# Replacements at the interface of an antibody Fv with a LigA domain protein

The target was a Chloroflexota protein containing a domain of the LigA subunit of the extradiol ring-cleavage dioxygenase LigAB. The site comprised an acidic helical stretch, a helical stretch bearing arginines, and the C-terminal tail.

Target sequence: MSSLQLNAIATRALLDNQFQAAILNGPRRERLNDFDLSEEEIEAVMSIEAPNVDLFIRRLGHLMTTPHLAA

Starting Fv: VH: DVQLQESGPSLVKPSQTLSLTCSVTGDSVAKRSWSWIRKFPGNRLEYMGYVRYDGDIYYNPSLKSRISITRDTSKNQYYLDLNSVTTEDTATYYCANVRGLYWGQGTLVTVSA VL: DIVLTQSPATLSVTPGNSVSLSCRASQSVKENVHWYQQKSHESPRLLIKAADERVSGIPSRFSGSGSGTDFTLSINSVETEDFGMYFCQQALTHTMTFGGGTKLEIK

Co-folded model of the target and the binder:
């Protein structure tokens, strides 16, 4: 479940410029509440520091291979 | 502000069970993944295991027959039990979240006859 | 178990100089290596996660690089507060493991 939600975030960040801007430079936590994420998953995504969407997606991908977050 | 504090005995006899408590403040135990890590004399670190936010548990295979990690969300605590200890289990024990951002101070547990 | 080998075991440096600490994994861990600092009588402090991502609040003189099996922690212009132990950790597998550590000491 969480892996599907994290993948959905990545896909939307690539395809939706308003979402991308919010996730990189805006109200990231508010946008993450649109997804079915645990608090642990939200805090993990909030901890990502990335200047652009490509790095954000790469670092989001690391979360999907993290044992304590893998579904 | 998340803070963790280990508590429990500092001296345990061989063959007994080592039992430690991690008290968490500033966040809910139910919402994060939590681990136990120990540091042996000589600065070697060992990851003992963790409990996930959803309740799944993982133990280091080297400890699997002796270790238990549990939590009590009503007390906002999680626990370590290590059965059948020997002097080789003498170490400083840390509680930490799995992401490694929050650590307790550590508690030295000596196993000695 | 995935073995992490840190080298050197001890690294003596004059403050102001730069250093690199090595961590090598017995098999590929992709980018799933984290770096910790531990000073005497303190708990470990996370510096770098996922090979190259500096944790918020960590000074910019710390940087990480590498992927697969070879990883490096670099400290540009070492300060006196930086002396202590440094550990790498792999978190690719459920059986997470630490390296043996590098002691950074004043020359």
């Amino acid at each position: 479940m969480s892996s599907l939600q994290l993948n959905a975030i990545a896909t939307r960040a690539l395809l939706d410029n308003q979402f991308q801007a919010a996730i990189l430079n805006g109200p990231r936590r508010e946008r993450l509440n649109d997804f079915d994420l645990s608090e642990e998953e939200i805090e993990a995504v909030m901890s990502i520091e990335a200047p652009n969407v490509d790095l954000f997606i790469r670092r989001l991908g690391h979360l999907m291979t993290t044992p304590h977050l893998a579904a | 502000d998340v803070q963790l504090q280990e508590s429990g005995p500092s001296l345990v006899k061989p063959s007994q069970t080592l039992s430690l408590t991690c008290s968490v403040t500033g966040d809910s135990v139910a919402k994060r993944s939590w681990s136990w890590i120990r540091k042996f004399p000589g600065n070697r670190l060992e990851y003992m295991g963790y409990v996930r936010y959803d309740g799944d548990i993982y133990y280091n295979p080297s400890l699997k027959s002796r270790i238990s990690i549990t939590r009590d969300t009503s007390k906002n605590q999680y626990y370590l039990d290590l059965n059948s200890v020997t002097t080789e289990d003498t170490a400083t024990y840390y509680c930490a979240n799995v992401r490694g951002l929050y650590w307790g101070q550590g508690t030295l547990v000596t196993v000695s006859a | 178990d995935i073995v992490l080998t840190q080298s050197p075991a001890t690294l003596s440096v004059t403050p102001g100089n730069s250093v690199s600490l090595s961590c090598r994994a017995s098999q590929s861990v992709k980018e799933n290596v984290h770096w910790y600092q531990q000073k005497s009588h303190e708990s470990p402090r996370l510096l770098i996660k996922a090979a190259d991502e500096r944790v918020s609040g960590i000074p910019s003189r710390f940087s990480g690089s590498g992927s697969g099996t070879d990883f490096t922690l670099s400290i540009n212009s070492v300060e006196t507060e930086d002396f202590g132990m440094y550990f790498c950790q792999q978190a690719l597998t459920h059986t997470m493991t630490f390296g043996g550590g590098t002691k950074l000491e004043i020359k």

Residues were numbered sequentially along each chain, not by an antibody scheme. All structures and outcomes came from computational prediction, and none from an assay. Each variant was made from, and compared with, the best design so far, termed the working design.

## The tail and the adjoining helix

For the variant combining heavy-chain Y50N and light-chain D52S, predicted binding was far worse. Heavy-chain Tyr50 had rested against target His68, and light-chain Asp52 had formed salt bridges with target Arg58 and Arg59. The variant could not be placed reliably on the target. Loss of the ring, the charge or both may have been responsible, and the starting design was kept.

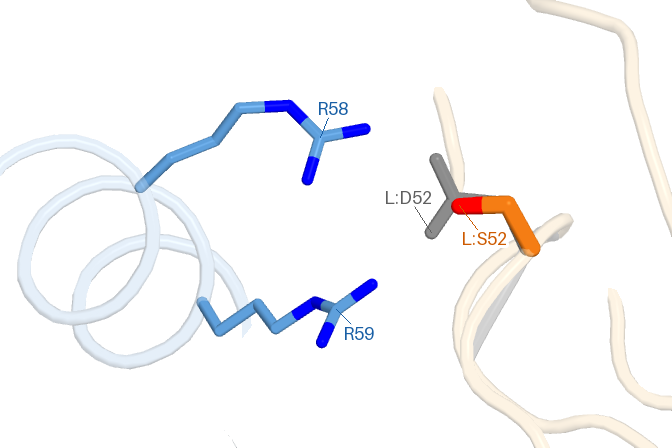
Light-chain D52S, overlaid on the earlier design's pose, with the old side chain gray, the new one orange, and target Arg58 and Arg59 blue. These views use one predicted model apiece and draw its polar contacts as dashes; the text counts only contacts that most of the models share.

In terms of predicted binding, light-chain A91D was a large improvement. Ala91 had only grazed target Pro67, whereas Asp91 packed against target His68 and hydrogen-bonded to it, probably because a carboxylate is a good acceptor for an imidazole NH. Elsewhere, new contacts included a salt bridge from heavy-chain Arg32 to target Glu40 and a hydrogen bond from light-chain Asn32 to target Thr66. A91D was carried forward.

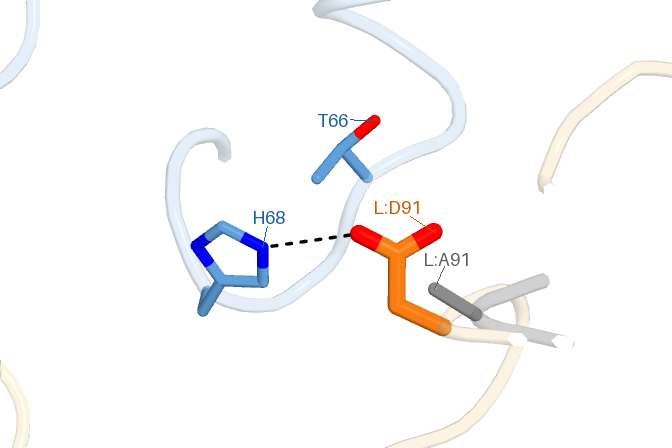
Light-chain A91D with target Thr66 and His68.

Next to the working design, the light-chain D91S variant was predicted to bind far worse. Like the original alanine, serine merely brushed target Pro67 and did not engage His68. Light-chain Met96 also lost its packing against that histidine. A hydroxyl on so short a side chain apparently could not stand in for the carboxylate, and Asp91 was retained.

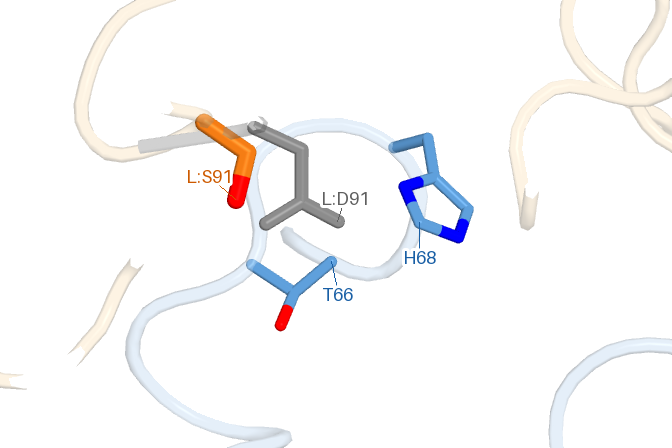
Light-chain D91S with target Thr66 and His68.

The variant with heavy-chain V98P and light-chain N32H was computed to be affinity-enhancing. Pro98 lay against target His68, as valine had. His32 hydrogen-bonded to target Thr65 and Thr66, as asparagine had, and added packing against both and against target His62. A polar ring plausibly suited this surface, although neither replacement was tested alone. Both entered the working design.

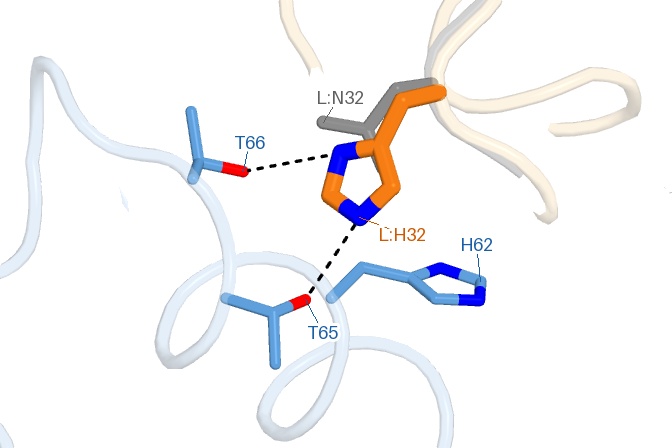
Light-chain N32H with target His62, Thr65 and Thr66.

## The heavy-chain loops between the tail and the acidic helix

Taken together, heavy-chain S33T and R52Y appeared to disfavor predicted binding strongly. The Ser33 backbone had hydrogen-bonded to target Glu40, while Arg52 had bonded to the backbone of target Pro67 and lain against His68 and Ala71. No dependable arrangement emerged for the variant. Tyrosine may have lacked arginine's flexible reach, or threonine may have crowded its loop. Neither was kept.

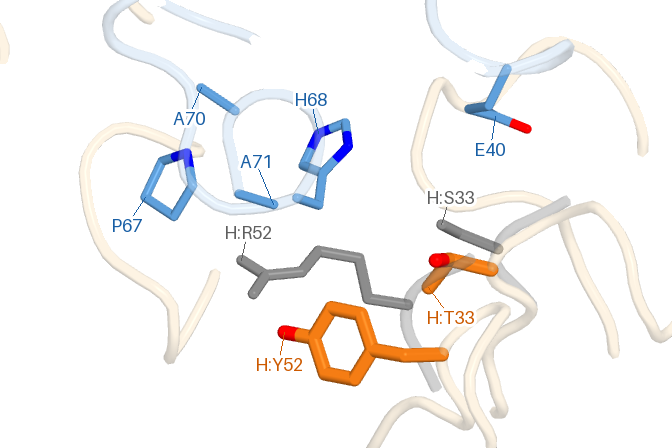
Heavy-chain R52Y and S33T, overlaid on the earlier design's pose, with target Glu40, Pro67, His68, Ala70 and Ala71.

Heavy-chain R99K with light-chain L92Y left the Fv a far weaker predicted binder. Arg99 had hydrogen-bonded to target Ser47 and the Glu43 backbone, and packed against Glu43, Ala44 and Leu69. Lysine made only glancing contacts, suggesting that charge alone did not replace the broad guanidinium group. Light-chain position 92 stayed at the margin of target Thr65 and Pro67, so R99K was the likelier, though unproven, cause. The pair was discarded.

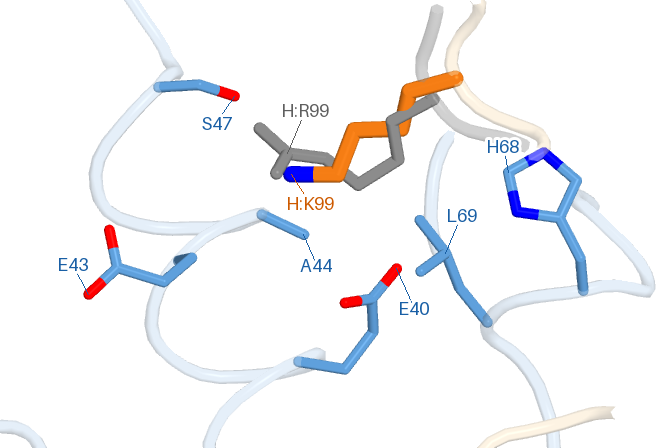
Heavy-chain R99K with target Glu40, Glu43, Ala44, Ser47, His68 and Leu69.

For the variant with heavy-chain K31Y and R32L, modelled binding was far worse, and the working design stood. Lys31 and Arg32 had formed salt bridges with target Glu39 and Glu40, respectively, and their replacements kept only the packing. Light-chain His32 also lost its hydrogen bond to target Thr66. A bulky ring at position 31 may have fitted poorly, but the contacts did not establish which change mattered.

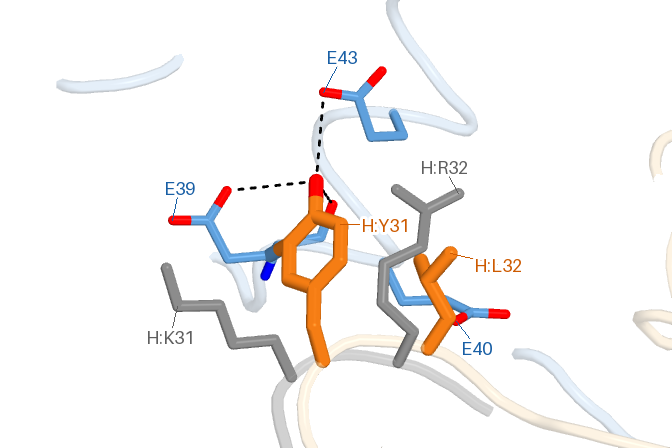
Heavy-chain R32L and K31Y with target Glu39, Glu40 and Glu43.

## The light chain at the basic patch

In terms of predicted binding, light-chain K49F with D52W was a large step backward. Framework residue Lys49 had hydrogen-bonded to the side chain and backbone of target Ser47, whereas phenylalanine, which has no side-chain donor, found no lasting partner. Trp52 lay against target Arg58 and Arg59 but could not reproduce the aspartate's salt bridges. Aromatic bulk seemed a poor substitute for polar pairing here, and both replacements were dropped.

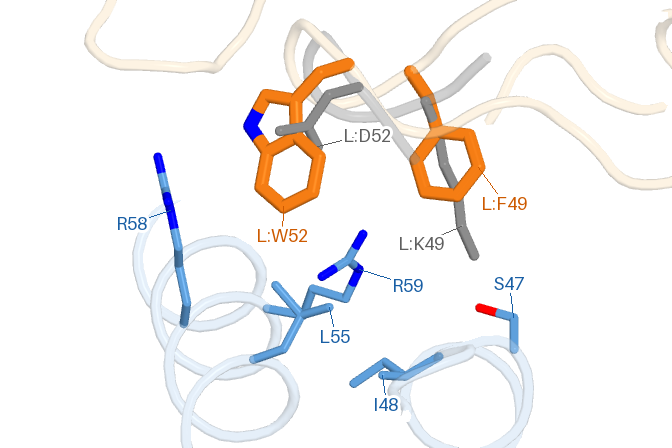
Light-chain D52W and K49F with target Ser47, Ile48, Leu55, Arg58 and Arg59.

Compared with the working design, the variant carrying heavy-chain D54L and light-chain E53R was expected to bind far worse. Glu53 had formed a salt bridge with target Arg59 and a hydrogen bond to the Glu49 backbone. Arg53 bonded to the target Ser47 backbone instead and brought a positive charge close to Arg59. Repulsion was a plausible cause, although D54L also removed a faint contact with target Ala71. Neither was adopted.

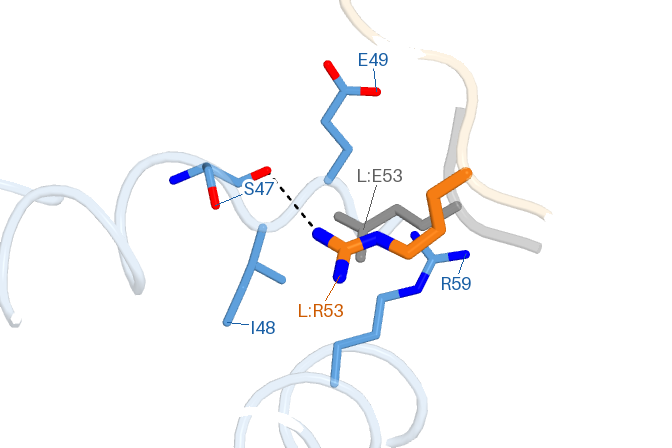
Light-chain E53R with target Ser47, Ile48, Glu49 and Arg59.

## The heavy chain along the acidic helix

The variant with heavy-chain K31R and light-chain T93S was computed to be roughly affinity-preserving. Arg31 reproduced lysine's packing and salt bridge with target Glu39, and Ser93, like threonine, scarcely reached target Pro67. These conservative replacements left the contacts as they were, and the working design was unchanged.

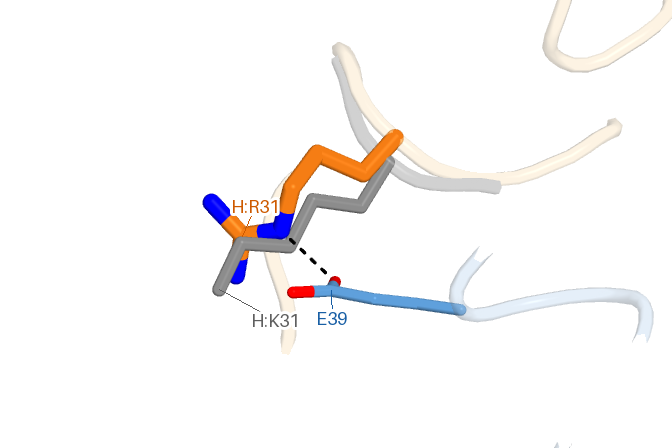
Heavy-chain K31R with target Glu39.

Taken on its own, heavy-chain R99F appeared to disfavor predicted binding. Phenylalanine nestled against target Ala44, Leu63, His68 and Leu69 but gave up arginine's hydrogen bonds to target Ser47 and the Glu43 backbone. The new nonpolar contacts apparently did not compensate. Together with the lysine variant, this suggested that the position needed both packing and polar bonding, and Arg99 stayed.

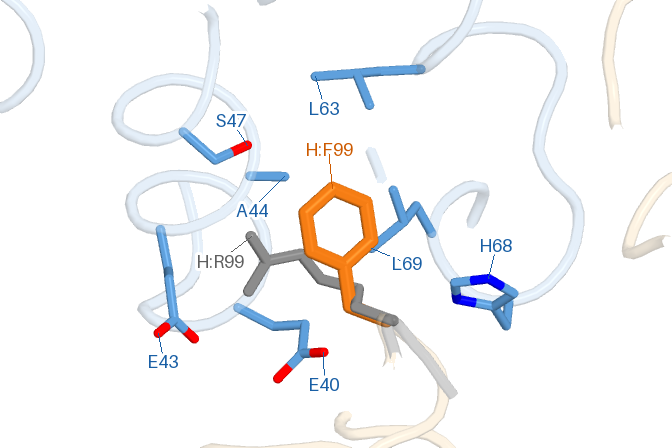
Heavy-chain R99F with target Glu43, Ala44, Ser47, Leu63, His68 and Leu69.

## The light chain at the base of the tail

Light-chain A50L with L92Y made the Fv a weaker predicted binder. Leu50 touched target His62, as alanine had, and Tyr92 remained peripheral, so the local contacts did not explain the result. Heavy-chain contacts with target Leu69 and Ala71 were lost, perhaps because the added bulk shifted the tail. The variant was set aside.

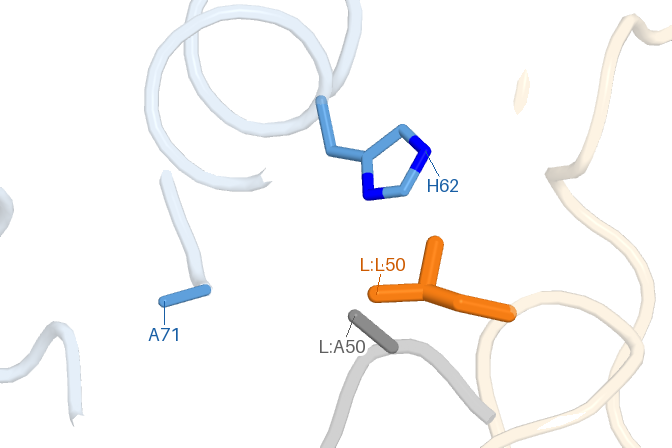
Light-chain A50L with target His62 and Ala71.

For the variant with heavy-chain I57T and light-chain H32L, predicted binding was worse. Neither residue at position 57 made persistent contact with the target. Leu32 preserved the packing against target His62, Thr65 and Thr66 but lost the hydrogen bonds to both threonines. That loss was the likelier explanation, even though light-chain Asp91 gained bonds to target Thr66. Neither replacement was kept.

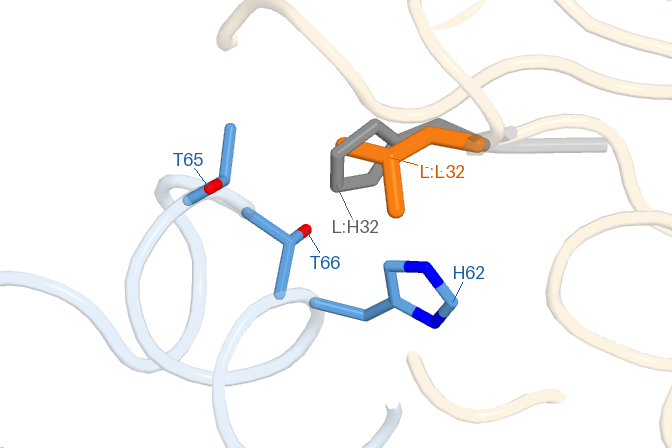
Light-chain H32L with target His62, Thr65 and Thr66.

In terms of modelled binding, light-chain E31N with D91Q was a step backward. Asn31 kept glutamate's contact with target His62. Gln91 still hydrogen-bonded to target His68 but no longer packed against it, and light-chain His32 lost its bond to target Thr66. The longer, neutral amide may have fitted less well, although either lost negative charge could have contributed. The working design was retained.

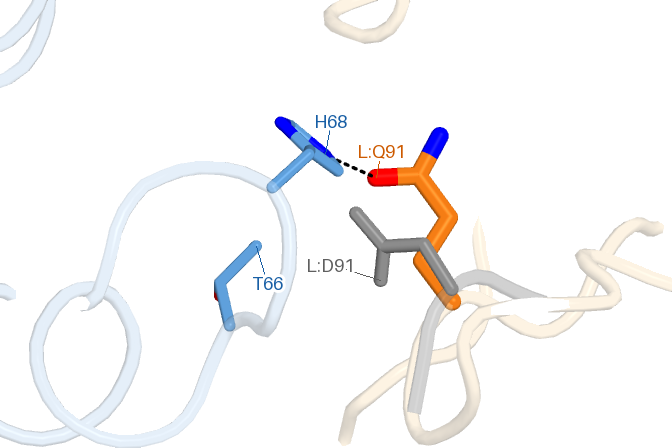
Light-chain D91Q with target Thr66 and His68.

## The first heavy-chain loop

Next to the working design, the variant with heavy-chain A30S and R32L was predicted to bind better, and it was adopted. Position 30 had no stable target contact before or after. Leu32 gave up arginine's salt bridge with target Glu40 but packed against both Glu39 and Glu40, while heavy-chain Lys31 lost its bridge to Glu39. Broader packing or an effect of serine on loop shape may have helped. Both salt bridges thus seemed dispensable, which pointed to tyrosine as the likelier problem in the earlier K31Y and R32L variant.

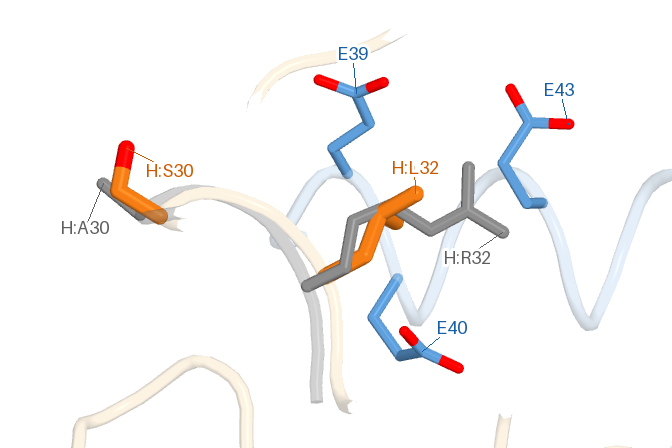
Heavy-chain R32L and A30S with target Glu39, Glu40 and Glu43.

## The whole interface

The best design overall carried heavy-chain A30S, R32L and V98P with light-chain N32H and A91D. It was predicted to bind far better than the starting Fv, and its interface was modelled with confidence.

Final Fv: VH: DVQLQESGPSLVKPSQTLSLTCSVTGDSVSKLSWSWIRKFPGNRLEYMGYVRYDGDIYYNPSLKSRISITRDTSKNQYYLDLNSVTTEDTATYYCANPRGLYWGQGTLVTVSA VL: DIVLTQSPATLSVTPGNSVSLSCRASQSVKEHVHWYQQKSHESPRLLIKAADERVSGIPSRFSGSGSGTDFTLSINSVETEDFGMYFCQQDLTHTMTFGGGTKLEIK

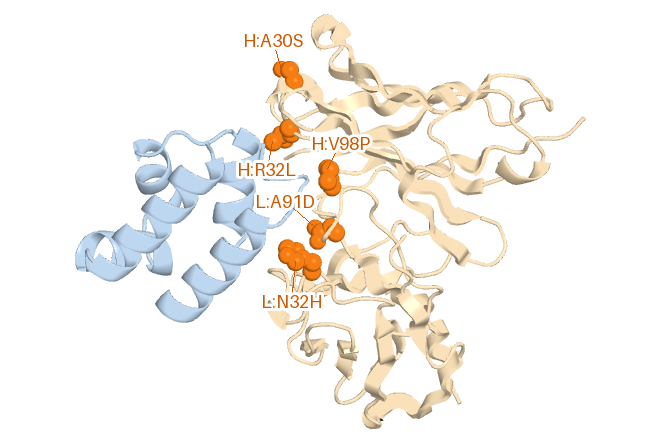
The final complex, with the target pale blue, the binder pale orange, and side chains that differ from the start as orange spheres.

At the tail, the predictions favored enclosing target His68. Aspartate at light-chain position 91 supplied a hydrogen bond and packing, and was the only gain traced to a single replacement. Heavy-chain Tyr50, Arg52 and Pro98 and light-chain Met96 completed the enclosure. Nearby, target Thr65 and Thr66 appeared best served by a side chain that could both pack and hydrogen-bond, as light-chain His32 did.

Along the helices, the predictions favored acidic residues at light-chain positions 52 and 53 opposite the target's arginines, and a donor such as light-chain Lys49 at target Ser47, although this evidence came from paired replacements. Heavy-chain position 99 favored arginine, which in the final model bridged to target Glu40 and packed against Glu43, Ala44 and Leu69. Heavy-chain position 31 accepted lysine or arginine, and position 32 accepted leucine alongside Ser30.

The predictions argued most directly against alanine or serine at light-chain position 91 and phenylalanine at heavy-chain position 99. Less directly, they disfavored a positive charge beside target Arg59, nonpolar replacements for the light chain's polar contacts, and tyrosine at heavy-chain position 31 or 52.